The target is the DUF2057 domain-containing protein from Alginatibacterium sediminis.

Target sequence: MNMNIRKSIYFGLILFSATQVQAAKLSLDQFVHLSFINGVAANELANSSRKSAELSPGTYQIVVKYGNADTFKKNARPFHSKPNILVIEVDERDMKLALPIGYRNVATARYNFDRTPEWSIEYSDGSRKSLKVEQVSGTVMEYDAKIMAAYEQFKASNE

Starting binder sequence: QSELEEFQELLAQFENFQEFSEEYKDKGYKEQLDKFIAKTAERAADFQEAYEAGDEEKASRALLKFADELEPAQMYLQEVEEEEAAQ

Predicted structure:
Amino acid sequence: MNMNIRKSIYFGLILFSATQVQAAKLSLDQFVHLSFINGVAANELANSSRKSAELSPGTYQIVVKYGNADTFKKNARPFHSKPNILVIEVDERDMKLALPIGYRNVATARYNFDRTPEWSIEYSDGSRKSLKVEQVSGTVMEYDAKIMAAYEQFKASNE
Amino acid sequence: QSELEEFQELLAQFENFQEFSEEYKDKGYKEQLDKFIAKTAERAADFQEAYEAGDEEKASRALLKFADELEPAQMYLQEVEEEEAAQ
Repeated sequence: MNMNIRKSIYFGLILFSATQVQAAKLSLDQFVHLSFINGVAANELANSSRKSAELSPGTYQIVVKYGNADTFKKNARPFHSKPNILVIEVDERDMKLALPIGYRNVATARYNFDRTPEWSIEYSDGSRKSLKVEQVSGTVMEYDAKIMAAYEQFKASNE
Repeated sequence: QSELEEFQELLAQFENFQEFSEEYKDKGYKEQLDKFIAKTAERAADFQEAYEAGDEEKASRALLKFADELEPAQMYLQEVEEEEAAQ
């Protein structure tokens, strides 16, 4: 009767409200570019670009690169890092993927990327978390295949 | 920064890449360098076509693809330079 119909509609409205999930914004530091999110090229995702992504809560494997390619000076040689694989934990807070400010100096960046770069997430509440990094080895022609293999291992480990 | 300004910055980097790569074409790297040049030039032409047509969405996507093609080209040249310097 009419009372049962009203209860069903009310219950359905509650269920629709419970399915809303807010995305958090990930932004990247200067000279840092987003290459992959969970094995998908960032430029193929509607919710991402080279410098940002919108992510629902969860654990993500991302691939980033440092590239000081902004110079227009003749004979200047930019520096590009190898792909860096990171695992980030996303919740409701906005995030910035950051490197130490000294990495804006190319010589400092090269020195640290030849060793172990120091990645961190800066959350919108002011907290920070250091990230483990895996730098992809080999040549530029091998990188995409190695990135896809790393994602398959990540996916298998988180099942 | 406007899309045209960003394109001009990337184009200058691409011109530098082409100039810097000339030194290595006689050292066995010509075929791969030429492949990067051709593909990256194709992406640059895609932007120019879309921008001249007034297709802002297509121009924005083409600009992104130009940047994403230029990056591995520059990384490859960096590897070549490092390899040659080690000899």

All structures here are computed, and every statement about binding is a prediction drawn from a modeled interface, not a measurement.

With p.Glu79Asp, predicted binding goes down, and the starting design stays. Glu79, in the binder's third helix, packs against target Thr139 and Val140 and hydrogen-bonds to the Val140 backbone. Aspartate keeps the charge but only grazes this region. Being one methylene shorter, it probably cannot reach the backbone.

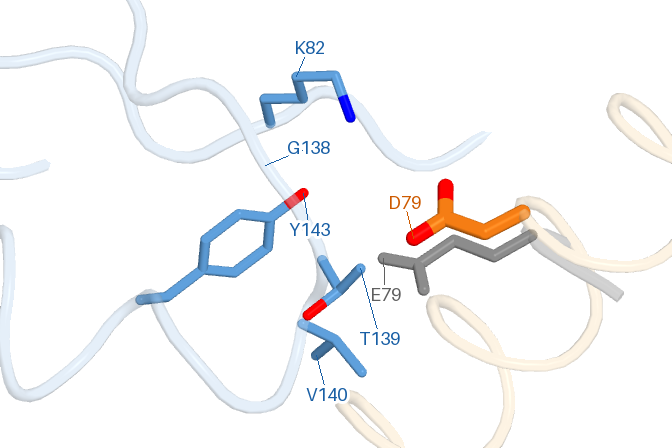
p.Glu79Asp near target Thr139 and Val140, with the old side chain gray, the new one orange and target residues blue. Here and below, any dashes link polar atoms that lie close in one sampled model; the description keeps to bonds found in a majority of the models.

The predicted affinity of p.Glu79Ile comes out far behind that of the starting design, so it is dropped. No reliable complex emerges, leaving no new contacts to inspect. Isoleucine's side chain cannot form a hydrogen bond, which suggests that hydrophobic packing alone is insufficient here.

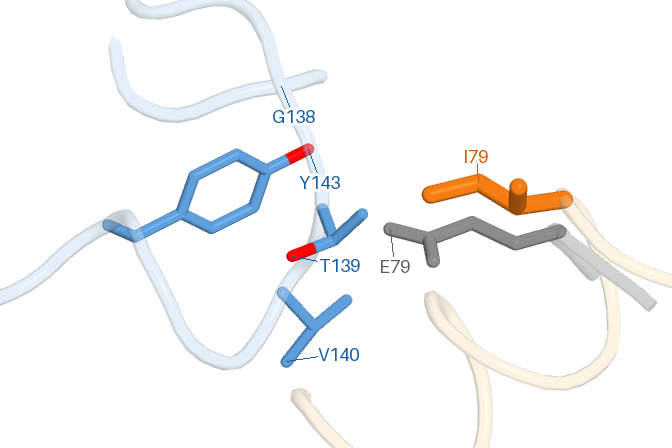
p.Glu79Ile beside target Thr139, Val140 and Tyr143.

Put simply, p.Phe20Leu + p.Glu79Ala is expected to make the binder hold much less tightly, and neither mutation is kept. In the first helix, Phe20 rests on target Asn75 and Arg77, whereas leucine only brushes Arg77. Ala79 has no lasting contact, and binder Met75 loses target Val140. Either mutation could be costly.

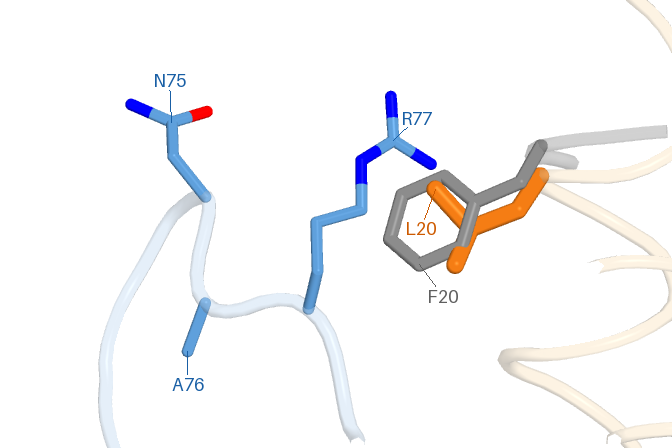
p.Phe20Leu near target Asn75 and Arg77.

With p.Gln13Tyr + p.Tyr76Trp, binding is expected to decrease sharply, and the pair is discarded. Gln13, in the first helix, packs on target Ala69 and hydrogen-bonds to its backbone, while Tyr76, in the third, lies against target Val140. Both replacements are bulkier and might crowd the interface, but without a dependable modeled pose the cause stays uncertain.

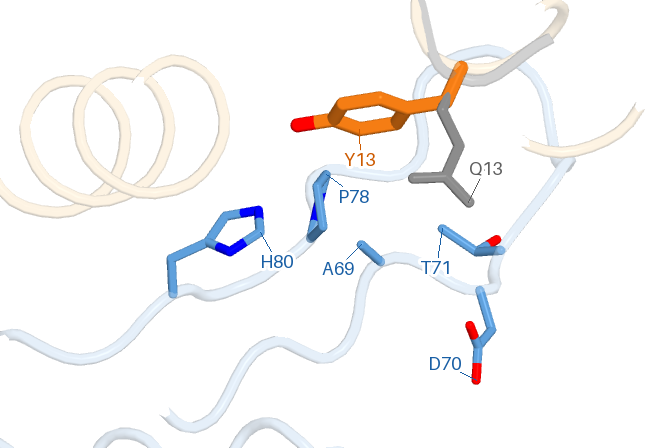
p.Gln13Tyr, laid onto the earlier design's pose, near target Ala69, Pro78 and His80.

The combination p.Gln78Arg + p.Glu82Asp renders the binder less potent in the prediction and is set aside. Late in the third helix, Gln78 hydrogen-bonds to the backbone of target His80, and Glu82 forms a salt bridge with target Arg110. Both interactions vanish, and the new Arg78 sits near Arg110. Trading attraction for likely repulsion may outweigh the packing that binder Glu71 and Gln74 gain.

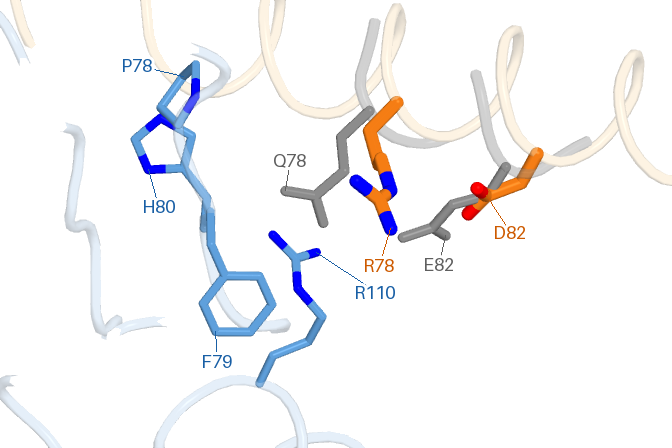
p.Gln78Arg + p.Glu82Asp with target His80 and Arg110.

For p.Glu9Met + p.Phe20Tyr, predicted binding goes down, so the starting design remains the best so far. Position 9, in the first helix, has no stable target contact with either side chain. Tyr20 only skims target Asn75 and Arg77, on which phenylalanine packs. The added hydroxyl may shift the ring, although the methionine could also contribute indirectly.

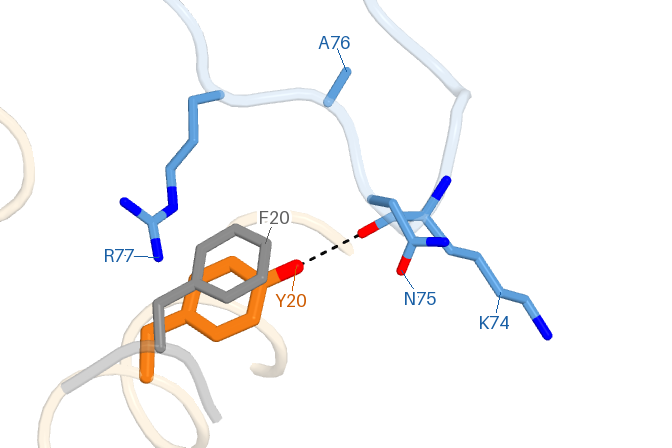
p.Phe20Tyr near target Asn75 and Arg77.

The computed affinity of p.Leu64Met + p.Gln74Glu comes out ahead, making this the best design so far. Both positions are in the third helix. Leu64 packs on target Asn43 and Arg50, while methionine lies against Ser49 instead. Glu74 preserves glutamine's hydrogen bond to target His80 and packs on Pro78 rather than His80. Binder Glu81 also gains packing on target Arg77. A carboxylate is a strong hydrogen-bond acceptor and may suit the histidine, but this design cannot separate the two mutations.

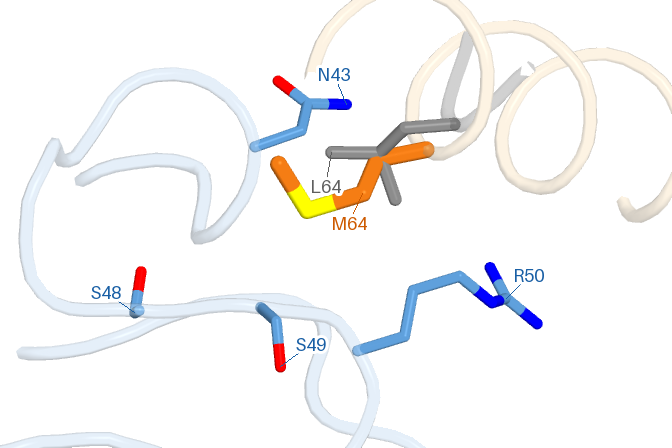
p.Leu64Met beside target Asn43, Ser49 and Arg50.

In short, p.Asp68Ile + p.Glu71Lys is predicted to loosen binding greatly, and it is not carried forward. In the third helix, Asp68 hydrogen-bonds to target Asn43 and pairs with target Arg50. Glu71 hydrogen-bonds to target His33 and forms salt bridges with target Arg50 and Lys65. The variant yields no trustworthy pose. Removing one negative charge and reversing another probably leaves the binder mismatched to this basic patch.

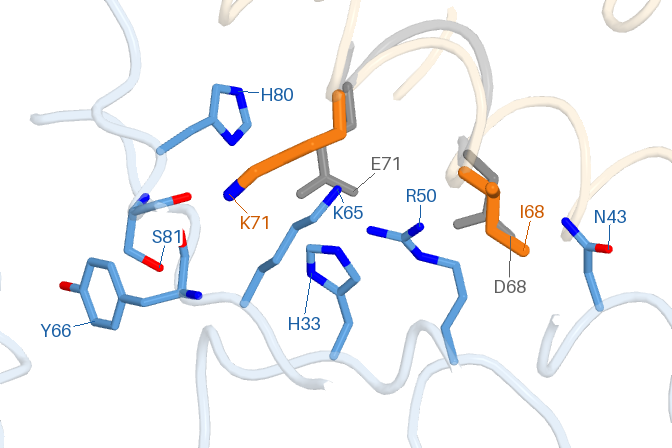
p.Asp68Ile + p.Glu71Lys, laid onto the earlier design's pose, with target His33, Asn43, Arg50 and Lys65.

Once p.Lys65Arg + p.Glu74Ile is introduced, binding is expected to fall far below that of the best design so far, which stays. In the binder's third helix, Arg65 retains lysine's salt bridge to target Glu44 and adds packing on Asn43. Ile74 packs on target Pro78 and His80 but cannot keep the hydrogen bond to the histidine. That loss is the likelier cause, and new contacts elsewhere evidently do not compensate.

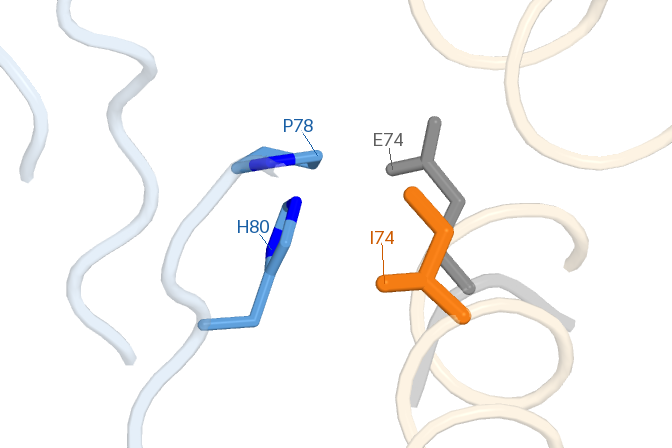
p.Glu74Ile with target Pro78 and His80.

The pair p.Glu79Arg + p.Glu81Val renders the modeled binder much less potent and is dropped. It removes the glutamate that bonds to the backbone of target Val140, along with the third-helix glutamate that packs on and pairs with target Arg77. No credible pose is obtained. Neither replacement offers a carboxylate, so both interactions are presumably lost.

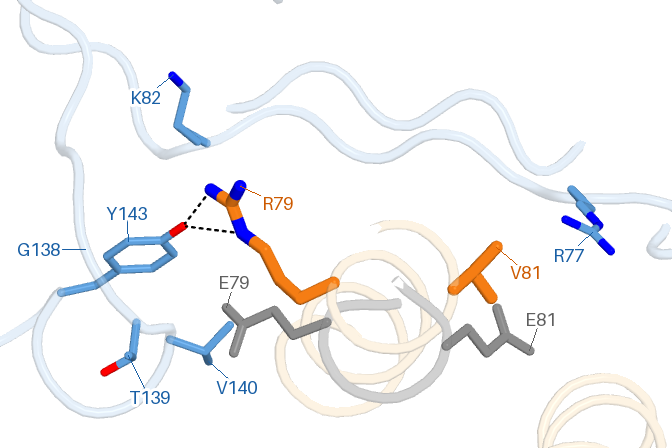
p.Glu79Arg + p.Glu81Val with target Arg77, Thr139 and Val140.

With p.Phe20Trp + p.Ile37Lys, predicted binding goes up, and both mutations join the best design so far. Trp20 keeps contact with target Arg77 and packs on Pro78 in place of Asn75. Binder Glu23 gains a salt bridge to Arg77, while Glu81 loses its packing there. Position 37, in the second helix, makes no sustained target contact before or after. Tryptophan's broad ring may fit this loop better than the other side chains tried, though an indirect effect of Lys37 remains possible.

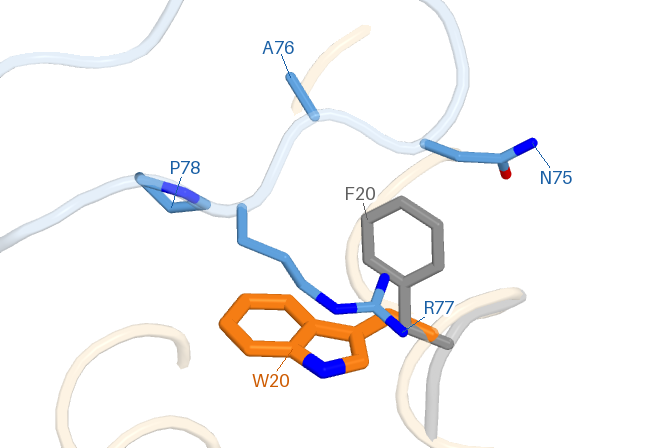
p.Phe20Trp beside target Asn75, Arg77 and Pro78.

The predicted affinity of p.Pro72Arg comes out ahead, and it becomes the best design so far. The contacts do not explain why, since both side chains scarcely reach target Val140. Binder Glu81 regains packing on target Arg77, but Glu23, Glu71 and Met75 each lose an interaction. Proline lacks the backbone NH that helical hydrogen bonding requires, so replacing it may steady the third helix, which carries most of the interface.

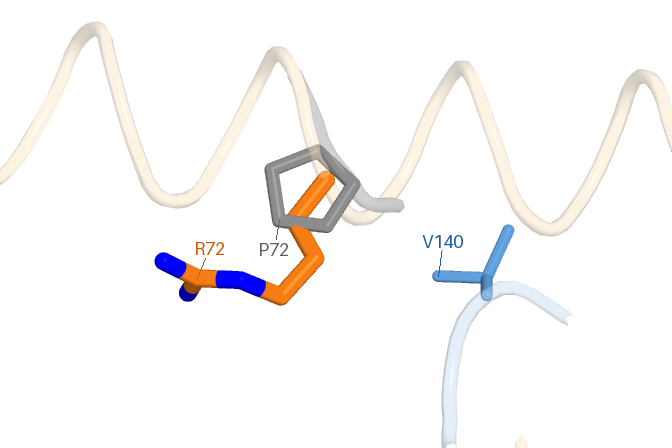
p.Pro72Arg near target Val140.

Put simply, p.Glu81Asp is expected to leave the binder holding about as tightly as before, and Glu81 is retained. Aspartate keeps the salt bridge to target Arg77 but loses the packing, while binder Glu23 and Leu77 pick up contacts with that arginine. Unlike at position 79, charge seems to matter more here than length.

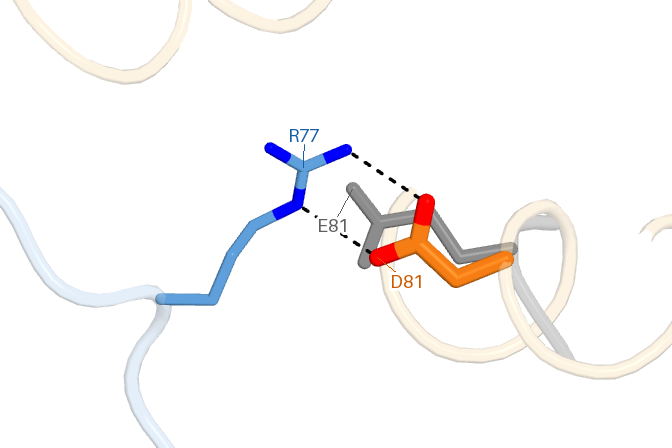
p.Glu81Asp with target Arg77.

With p.Leu10Asn + p.Met64Leu, binding is expected to stay roughly level, so the best design so far is unchanged. Position 10, in the first helix, forms no persistent target contact either way. Leu64 packs on target Ser49, as methionine does, and also on Arg50. This near tie hints that the earlier gain owed more to Glu74 than to Met64, although neither is tested alone.

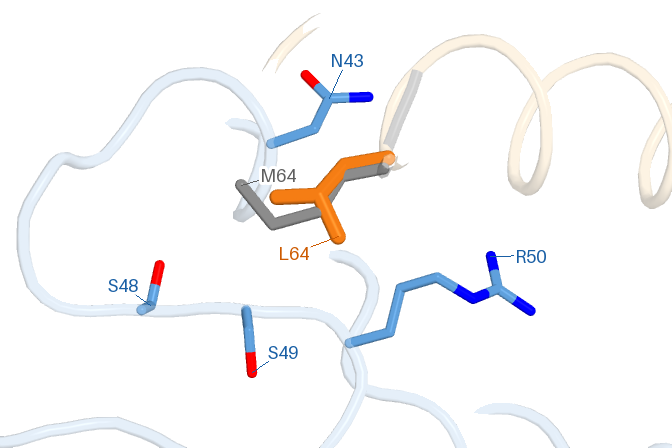
p.Met64Leu beside target Ser49 and Arg50.

The combination p.Asp68Ile + p.Glu79Ser renders the binder far less potent in the model and is not adopted. Ile68 packs on target Asn43 but gives up the hydrogen bond to it and the salt bridge to Arg50. Ser79 loses its hold on target Thr139 and Val140, and binder Lys65 no longer pairs with target Glu44. The added packing elsewhere appears a poor substitute for these polar interactions.

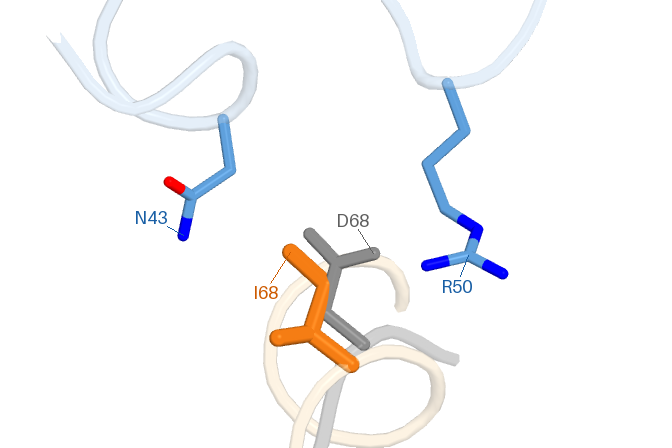
p.Asp68Ile with target Asn43 and Arg50.

For p.Ala67Arg + p.Glu81Asn, predicted binding drops steeply, and the pair is left out. Ala67, in the third helix, packs on target Arg50. Arginine does too, but brings a like charge close to it. Neutral Asn81 loses the salt bridge to target Arg77, and binder Lys65 loses target Asn43 and Glu44. Both mutations plausibly worsen the charge match, in unknown proportions.

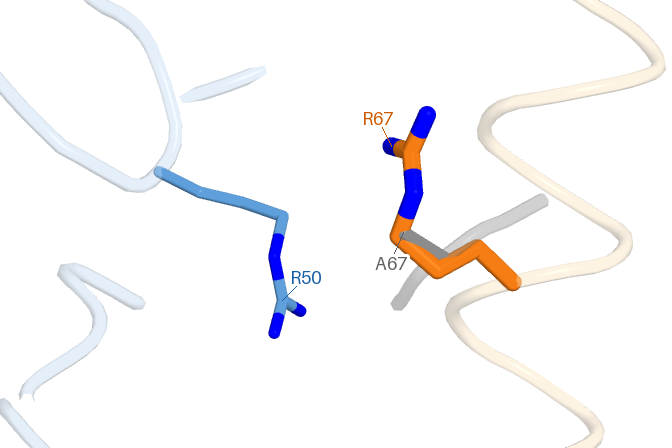
p.Ala67Arg next to target Arg50.

The best design overall carries p.Phe20Trp + p.Ile37Lys + p.Leu64Met + p.Pro72Arg + p.Gln74Glu. It has a confidently modeled interface and is predicted to bind far better than the starting design.

Final binder sequence: QSELEEFQELLAQFENFQEWSEEYKDKGYKEQLDKFKAKTAERAADFQEAYEAGDEEKASRALMKFADELERAEMYLQEVEEEEAAQ

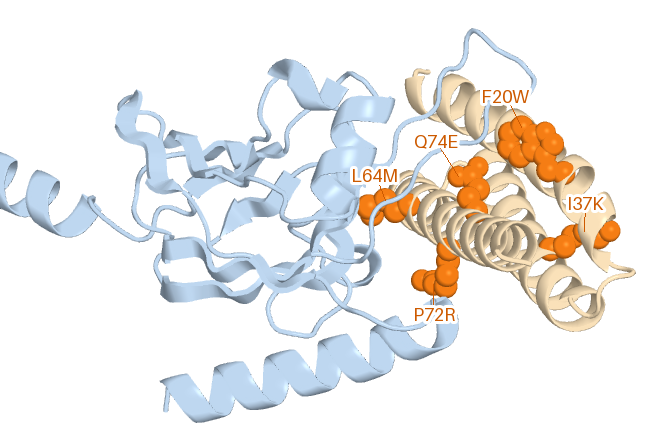
The whole final complex, with the target pale blue, the binder pale orange and side chains that differ from the start as orange spheres.

Against this target, the predictions favor a proline-free third helix rich in well-placed acidic side chains. Binder Asp68 and Glu71 meet the patch formed by target Arg50 and Lys65, and binder position 81 takes either glutamate or aspartate opposite target Arg77. Position 79 is the clearest requirement: every design that replaces its glutamate, which reaches the backbone of target Val140, is predicted to bind worse. Binder Glu74 and Gln78 supply hydrogen bonds to target His80, and binder Lys65 pairs with target Glu44.

Around these polar contacts, the predictions favor tryptophan at binder position 20 against target Arg77 and Pro78, and accept methionine or leucine at 64. Binder Met75 packs on target Lys65, His80 and Tyr143, and binder Gln32 and Phe36 on target Met141, though these positions are never varied. The predictions disfavor positive charge near target Arg50 or Arg110, shortening Glu79, and exchanging hydrogen-bonding or acidic interface residues for hydrophobic ones, with the caution that much of this evidence comes from paired mutations.